This site on the YetF C-terminal domain-containing protein from Paenibacillus mixes aliphatic and aromatic side chains with amides and charged groups, spread over helices, strands and loops. A binder, here a nanobody, must cover the nonpolar surface without stranding polar groups away from water. All structures and binding effects below are computed, and however plausible, none has been measured.

Target sequence: MPAQIKYASLPLPLIMNGKVMDKNLEQISQTRFWLKNQIQFRGLKHFKEINLCTLDHKGRMYIVTGE

Starting nanobody: QVQLQESGGGLVQAGGSLRLSCAASRSDYLYVSLNWYRQPPGMQRELVATIDLFDDTKYADSVKGRFTISRDRARNTVYLQMNSLKPEDTGVYYCNARAIGSTSIRAEDYWGQGTQVTVSS

Here is the predicted structure of the unmutated complex.
Amino acid sequence: MPAQIKYASLPLPLIMNGKVMDKNLEQISQTRFWLKNQIQFRGLKHFKEINLCTLDHKGRMYIVTGE
Amino acid sequence: QVQLQESGGGLVQAGGSLRLSCAASRSDYLYVSLNWYRQPPGMQRELVATIDLFDDTKYADSVKGRFTISRDRARNTVYLQMNSLKPEDTGVYYCNARAIGSTSIRAEDYWGQGTQVTVSS
Repeated sequence: MPAQIKYASLPLPLIMNGKVMDKNLEQISQTRFWLKNQIQFRGLKHFKEINLCTLDHKGRMYIVTGE
Repeated sequence: QVQLQESGGGLVQAGGSLRLSCAASRSDYLYVSLNWYRQPPGMQRELVATIDLFDDTKYADSVKGRFTISRDRARNTVYLQMNSLKPEDTGVYYCNARAIGSTSIRAEDYWGQGTQVTVSS
């Protein structure tokens, strides 16, 4: 059977493998400056520390750090 | 903190149209949702329309097909286009933002003061 089309929003990746997803920041009208403030508020200093950062439709940010 | 300023309310004949606007004062906040509520005379405040972080919209059944919520991200403004207005649409319309400050992780609700919409028969 073909996969069904879902209408639910998926979490938006903002950082993958330490690299900022600039097009996705543009989608939510935010900047690298905003993103830097968000990770610093959570005790992280550099985008390079982050393997995955996502933002869901309710504004919840999920972060997986690397080494 | 966010301040919300509604405009565009007024008196209109049934079948007419109005466009409400709501400008949000902070561009450095993340607006998780922008919402329109209304309070009809003698009734509780009710949700009319919502637009979320990803621009997905939802409407109360009573307004579907007649009302359209939209936003202008550059102007930090949300709109409610109200067409085919009925007397039962009469009430005070409130802008609401659920937003996260630039150094916060918690979303908070911010409310405008409301704008009166009166639909005459």

Numbering runs sequentially along each chain rather than following an antibody scheme. Every mutation is in the binder and is judged against the parent sequence, the best design up to that step.

## Step 1: G101S

When G101S is put into the binder, predicted affinity falls. G101 in CDR3 only grazes target Q38, and the serine variant has no reliable modelled placement. The loop may need glycine's small size or backbone freedom.

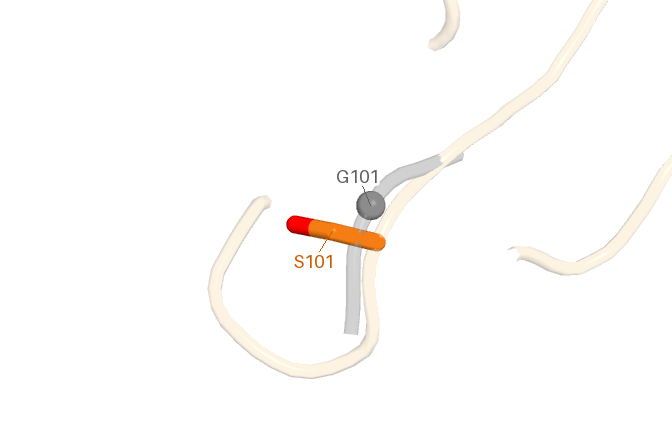
G101S laid onto the earlier design's pose, with the old side chain gray, the new one orange and no target residue (blue in other close-ups) near enough to draw. Dashes in these pictures mark polar contacts in a single prediction; the description keeps to bonds found in a majority of the models.

## Step 2: I105S

With I105S in place, predicted binding rises. The CDR3 isoleucine rests against target F41 and R42, whereas serine only brushes them, so the contacts do not explain the gain. I105S enters the parent sequence.

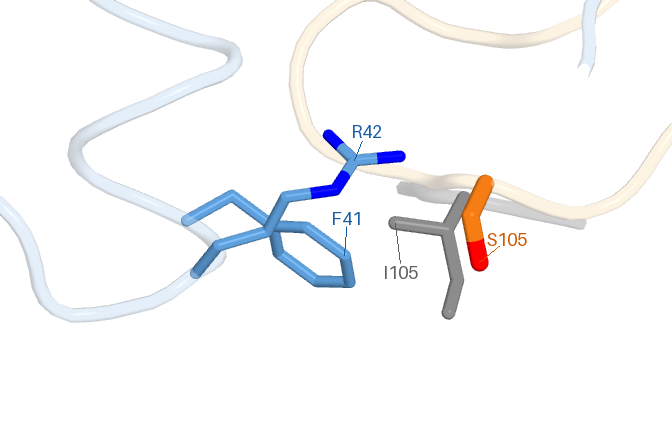
I105S beside target F41 and R42.

## Step 3: L30Y/L53P

With L30Y/L53P, the binder is expected to bind far less avidly. L30 in CDR1 normally meets target W34 and L55, and L53 in CDR2 meets target I28 and L55. The variant cannot be placed with confidence. Tyrosine's bulk or proline's backbone constraint could be responsible.

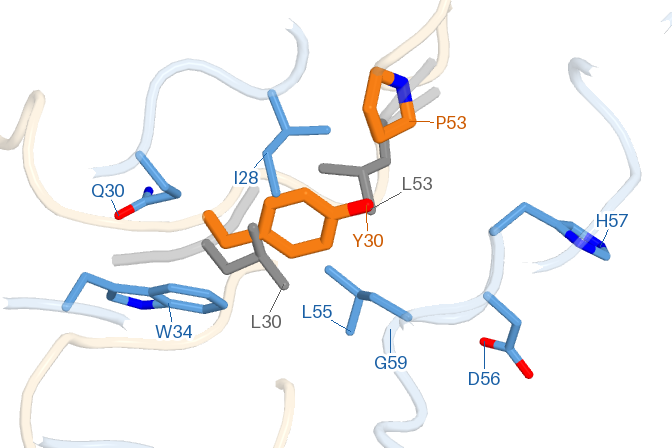
L30Y/L53P with target I28, W34, L55 and their neighbours.

## Step 4: F54S

Introducing F54S sharply lowers predicted affinity. The CDR2 phenylalanine lies against target L12, I28, D56 and H57, and without it the binding mode is uncertain. Serine is probably too small and polar to cover this patch.

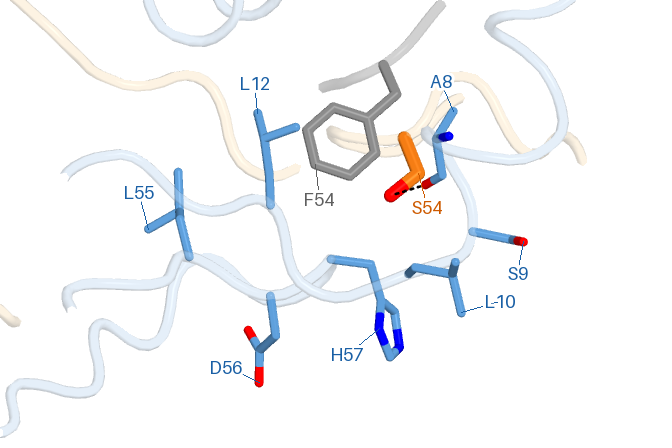
F54S with target residues including L12, D56 and H57.

## Step 5: L30Q/T103M

With L30Q/T103M in place, modelled binding falls steeply. Glutamine trades leucine's packing against target W34 and L55 for glancing contacts, and binder Y29 loses its backbone hydrogen bond to target Q30. Binder L53 gains contact with target H57, while methionine in CDR3 stays as loosely engaged as threonine. Lost nonpolar contact at position 30 is the likelier cause, though it is not isolated.

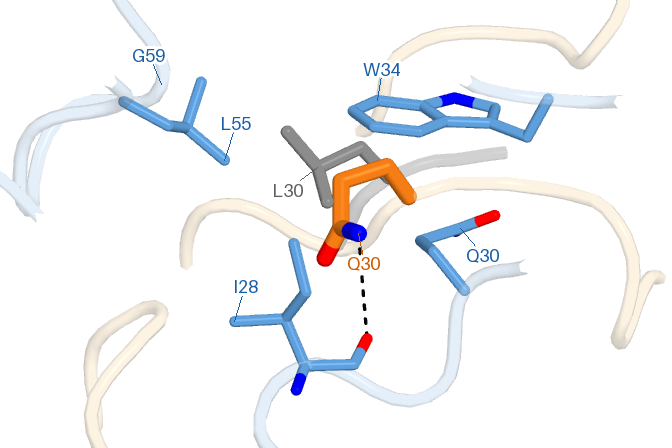
L30Q with target I28, Q30, W34, L55 and G59.

## Step 6: S102N

With S102N, the binder may well bind less avidly, according to the prediction. S102 in CDR3 makes a backbone hydrogen bond to target Q38. Asparagine loses it and merely skims target N37 and Q38, apparently offering nothing in exchange.

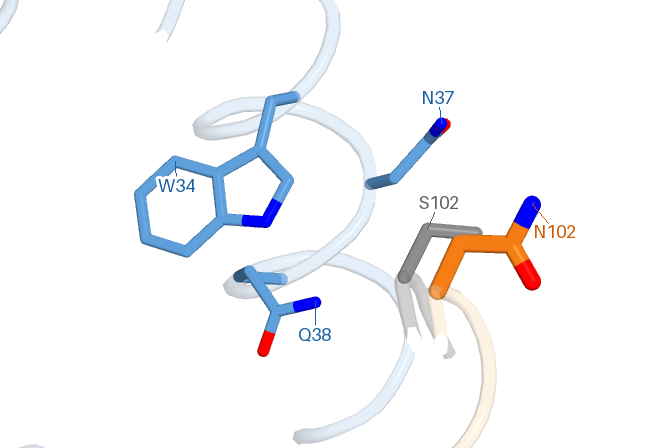
S102N near target W34, N37 and Q38.

## Step 7: S102R/S105N

When S102R/S105N is introduced, predicted affinity roughly holds. Arginine keeps the backbone bond to target Q38 and reaches target F33 and N37. Asparagine settles against target F41, and binder L53 against target H57. Burying polar groups may offset the added contact, and the parent sequence is unchanged.

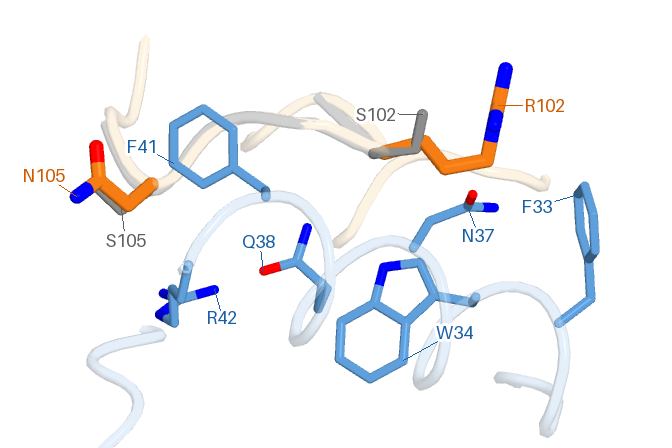
S102R/S105N with target residues including F33, N37 and F41.

## Step 8: L53N

With L53N in place, predicted binding drops heavily. Leucine's contact with target I28 and L55 gives way to a complex with no dependable arrangement. Asparagine is similar in size, which suggests that nonpolar character matters here.

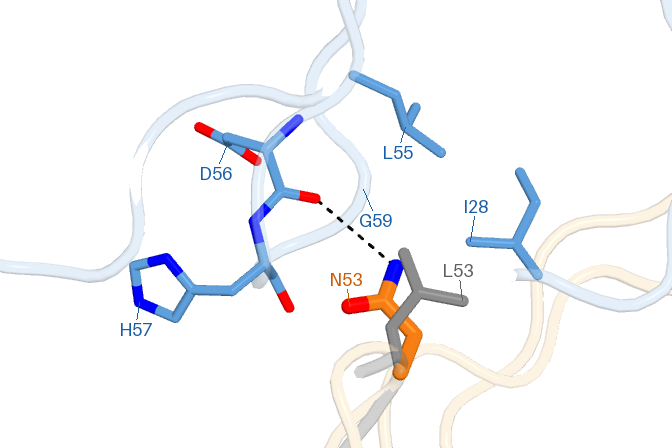
L53N with target I28, L55 and nearby residues.

## Step 9: S102T

With S102T, the binder is predicted to bind less avidly. The backbone hydrogen bond to target Q38 survives, so the contacts leave the decline unexplained. Branching next to the backbone may suit the loop poorly.

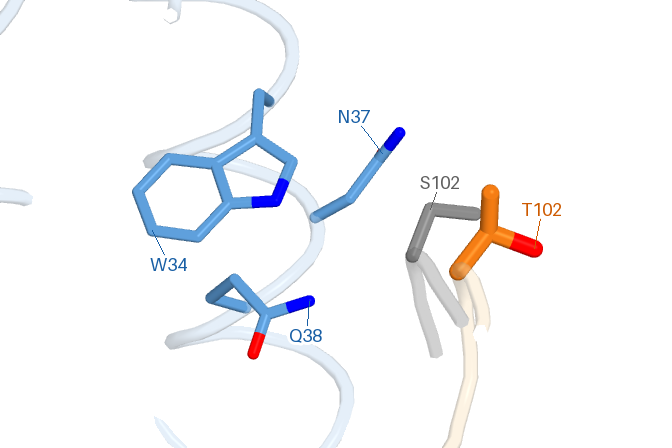
S102T near target W34, N37 and Q38.

## Step 10: S104G

Putting S104G into the binder lowers computed affinity. Both residues bond to target Q38 through the backbone. With that contact unchanged, one possible cost is a more flexible CDR3.

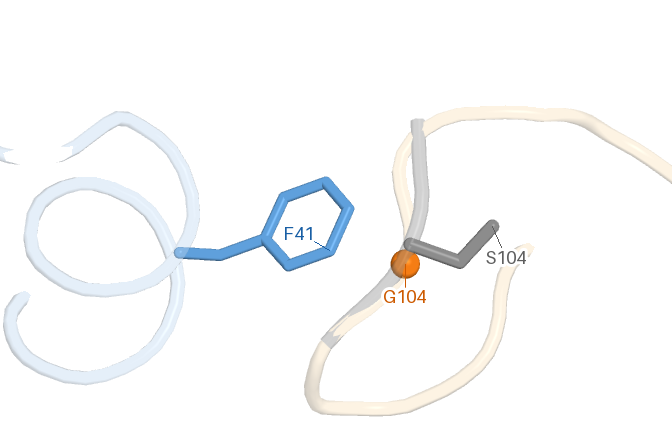
S104G beside target F41.

## Step 11: D28Y/S102T

With D28Y/S102T in place, predicted binding falls. In CDR1, aspartate's faint contact with target W34 is replaced by a backbone hydrogen bond from tyrosine to target Q30. However, T102 loses the bond to target Q38, and framework residue R73 leaves target S29. S102T is unfavorable alone, so tyrosine's own effect is unclear.

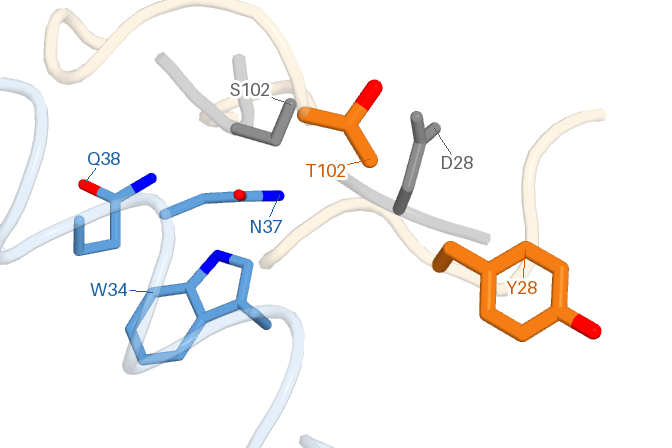
S102T, from the D28Y/S102T variant, with target W34, N37 and Q38.

## Step 12: S102L

With S102L, the binder is expected to bind far more avidly. Leucine preserves the backbone bond to target Q38 and nestles against target F33, W34 and N37, while binder S27 gains a backbone bond to target Q30. It probably covers an aromatic helix face that serine is too short to reach. S102L joins the parent sequence.

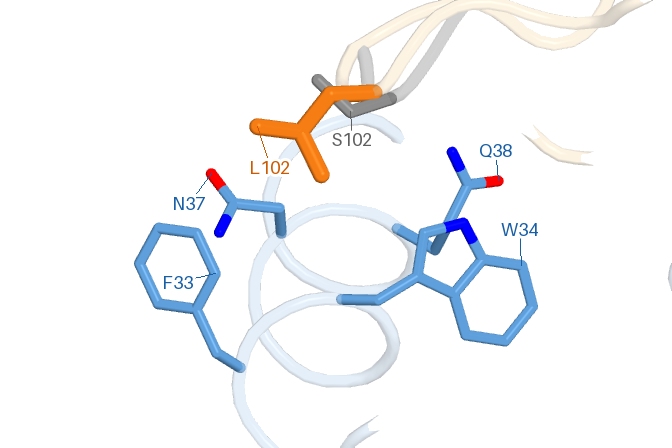
S102L with target F33, W34, N37 and Q38.

## Step 13: L102D

When L102D is introduced, predicted affinity falls sharply. Aspartate gives up all of leucine's contacts and only grazes target F41. Binder S27 and G101 lose their backbone bonds, and binder R73 leaves target S29. A carboxylate is likely costly to bury against the aromatic rings.

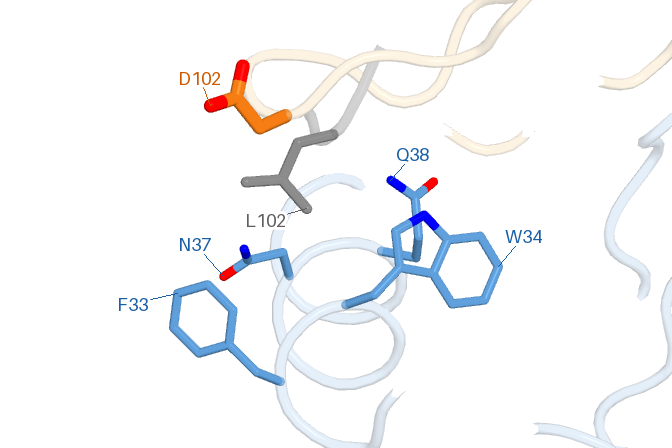
L102D with target F33, W34, N37 and Q38.

## Step 14: D52E/I100L

With D52E/I100L in place, modelled binding falls steeply. Position 52 in CDR2 stays at the fringe of target H57, while position 100 in CDR3 loosens against target G59. Binder L53 shifts from target I28 to H57, and binder T103 gains target F41, but binder L102 loses target F33 and N37. The interface appears to shift away from useful packing, and either mutation could contribute.

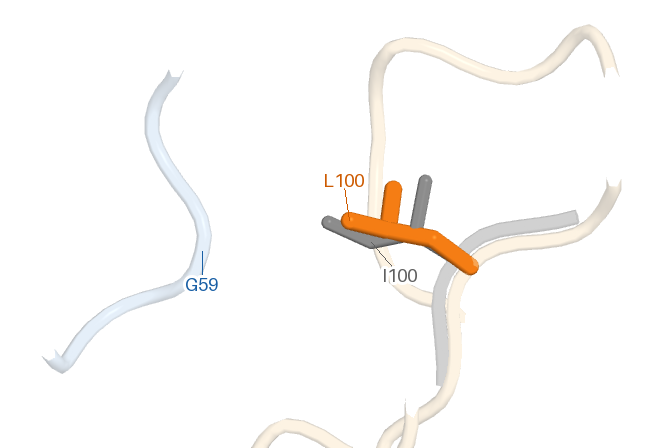
I100L beside target G59.

## Step 15: L102F

With L102F, the binder is predicted to bind much less avidly. Phenylalanine keeps leucine's target partners, but the backbone bonds from binder S27 to target Q30 and from binder G101 to target Q38 disappear. The larger ring may displace the loops, implying that shape matters as well as hydrophobicity.

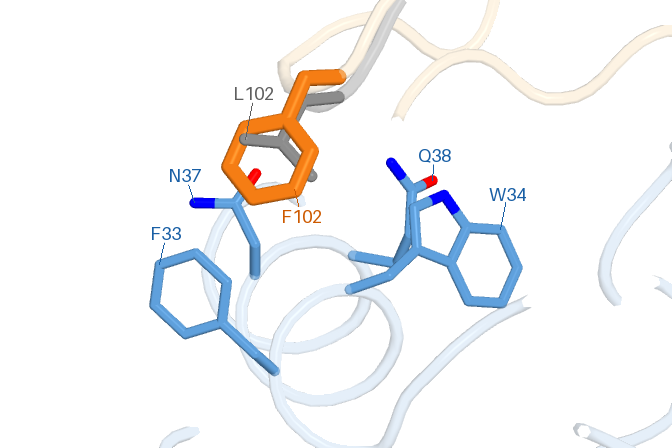
L102F with target F33, W34, N37 and Q38.

## Step 16: D52E/T103W

Putting D52E/T103W into the binder raises predicted affinity. Where threonine only skims the helix, tryptophan hydrogen-bonds to target N37 and lies against target Q40 and F41, a setting suited to an indole's NH and broad ring. E52 has no persistent target contact, and binder L53 gains target H57. Tryptophan is the more plausible contributor, though it is not tested alone. Both mutations enter the parent sequence.

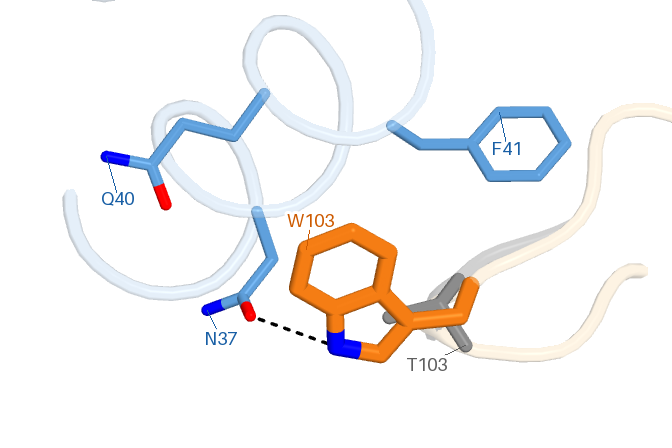
T103W with target N37, Q40 and F41.

## Step 17: L53M/I100L

With L53M/I100L in place, predicted binding drops heavily. Methionine retains target L55 and H57 but loses target I28, while L100 still meets target G59. Binder L30 picks up target I28, but binder R73 loses its packing and hydrogen bond there, and binder W103 loses its bond to target N37. Both variants carrying I100L fare badly, which casts suspicion on it without isolating it.

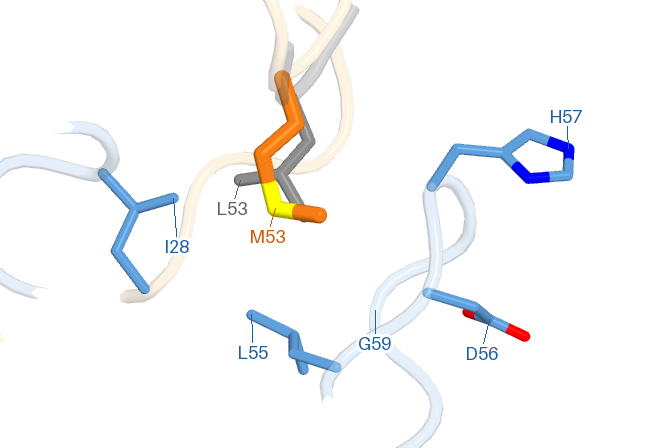
L53M with target I28, L55, H57 and nearby residues.

## What the target wants from a binder

The best design carries D52E/S102L/T103W/I105S. It is predicted to bind far better than the starting nanobody, with a confidently modelled interface.

Final sequence: QVQLQESGGGLVQAGGSLRLSCAASRSDYLYVSLNWYRQPPGMQRELVATIELFDDTKYADSVKGRFTISRDRARNTVYLQMNSLKPEDTGVYYCNARAIGLWSSRAEDYWGQGTQVTVSS

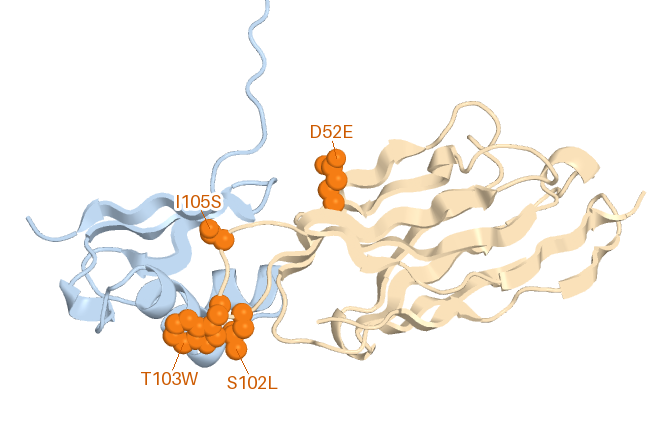
The final complex, with the target pale blue, the binder pale orange and side chains that differ from the start as orange spheres.

The predictions favor a nonpolar cluster in CDR1 and CDR2: binder L30 against target W34 and L55, binder L53 against target I28, L55 and H57, and binder F54 across target L12, I28, D56 and H57. In CDR3, they favor leucine at 102 against target F33 and W34 and, alongside E52, tryptophan at 103 by target N37 and F41. Isoleucine is best kept at 100, glycine at 101 and serine at 104, and serine is preferred to isoleucine at 105.

Polar groups in the target are largely met by the binder's backbone, with S27 and Y29 bonding to target Q30, and G101, L102 and S104 to target Q38. The predictions disfavor polar replacements in the nonpolar cluster and aspartate, asparagine, threonine or phenylalanine at 102. Even conservative nonpolar swaps warrant caution, because they can come with lost contacts elsewhere in the interface.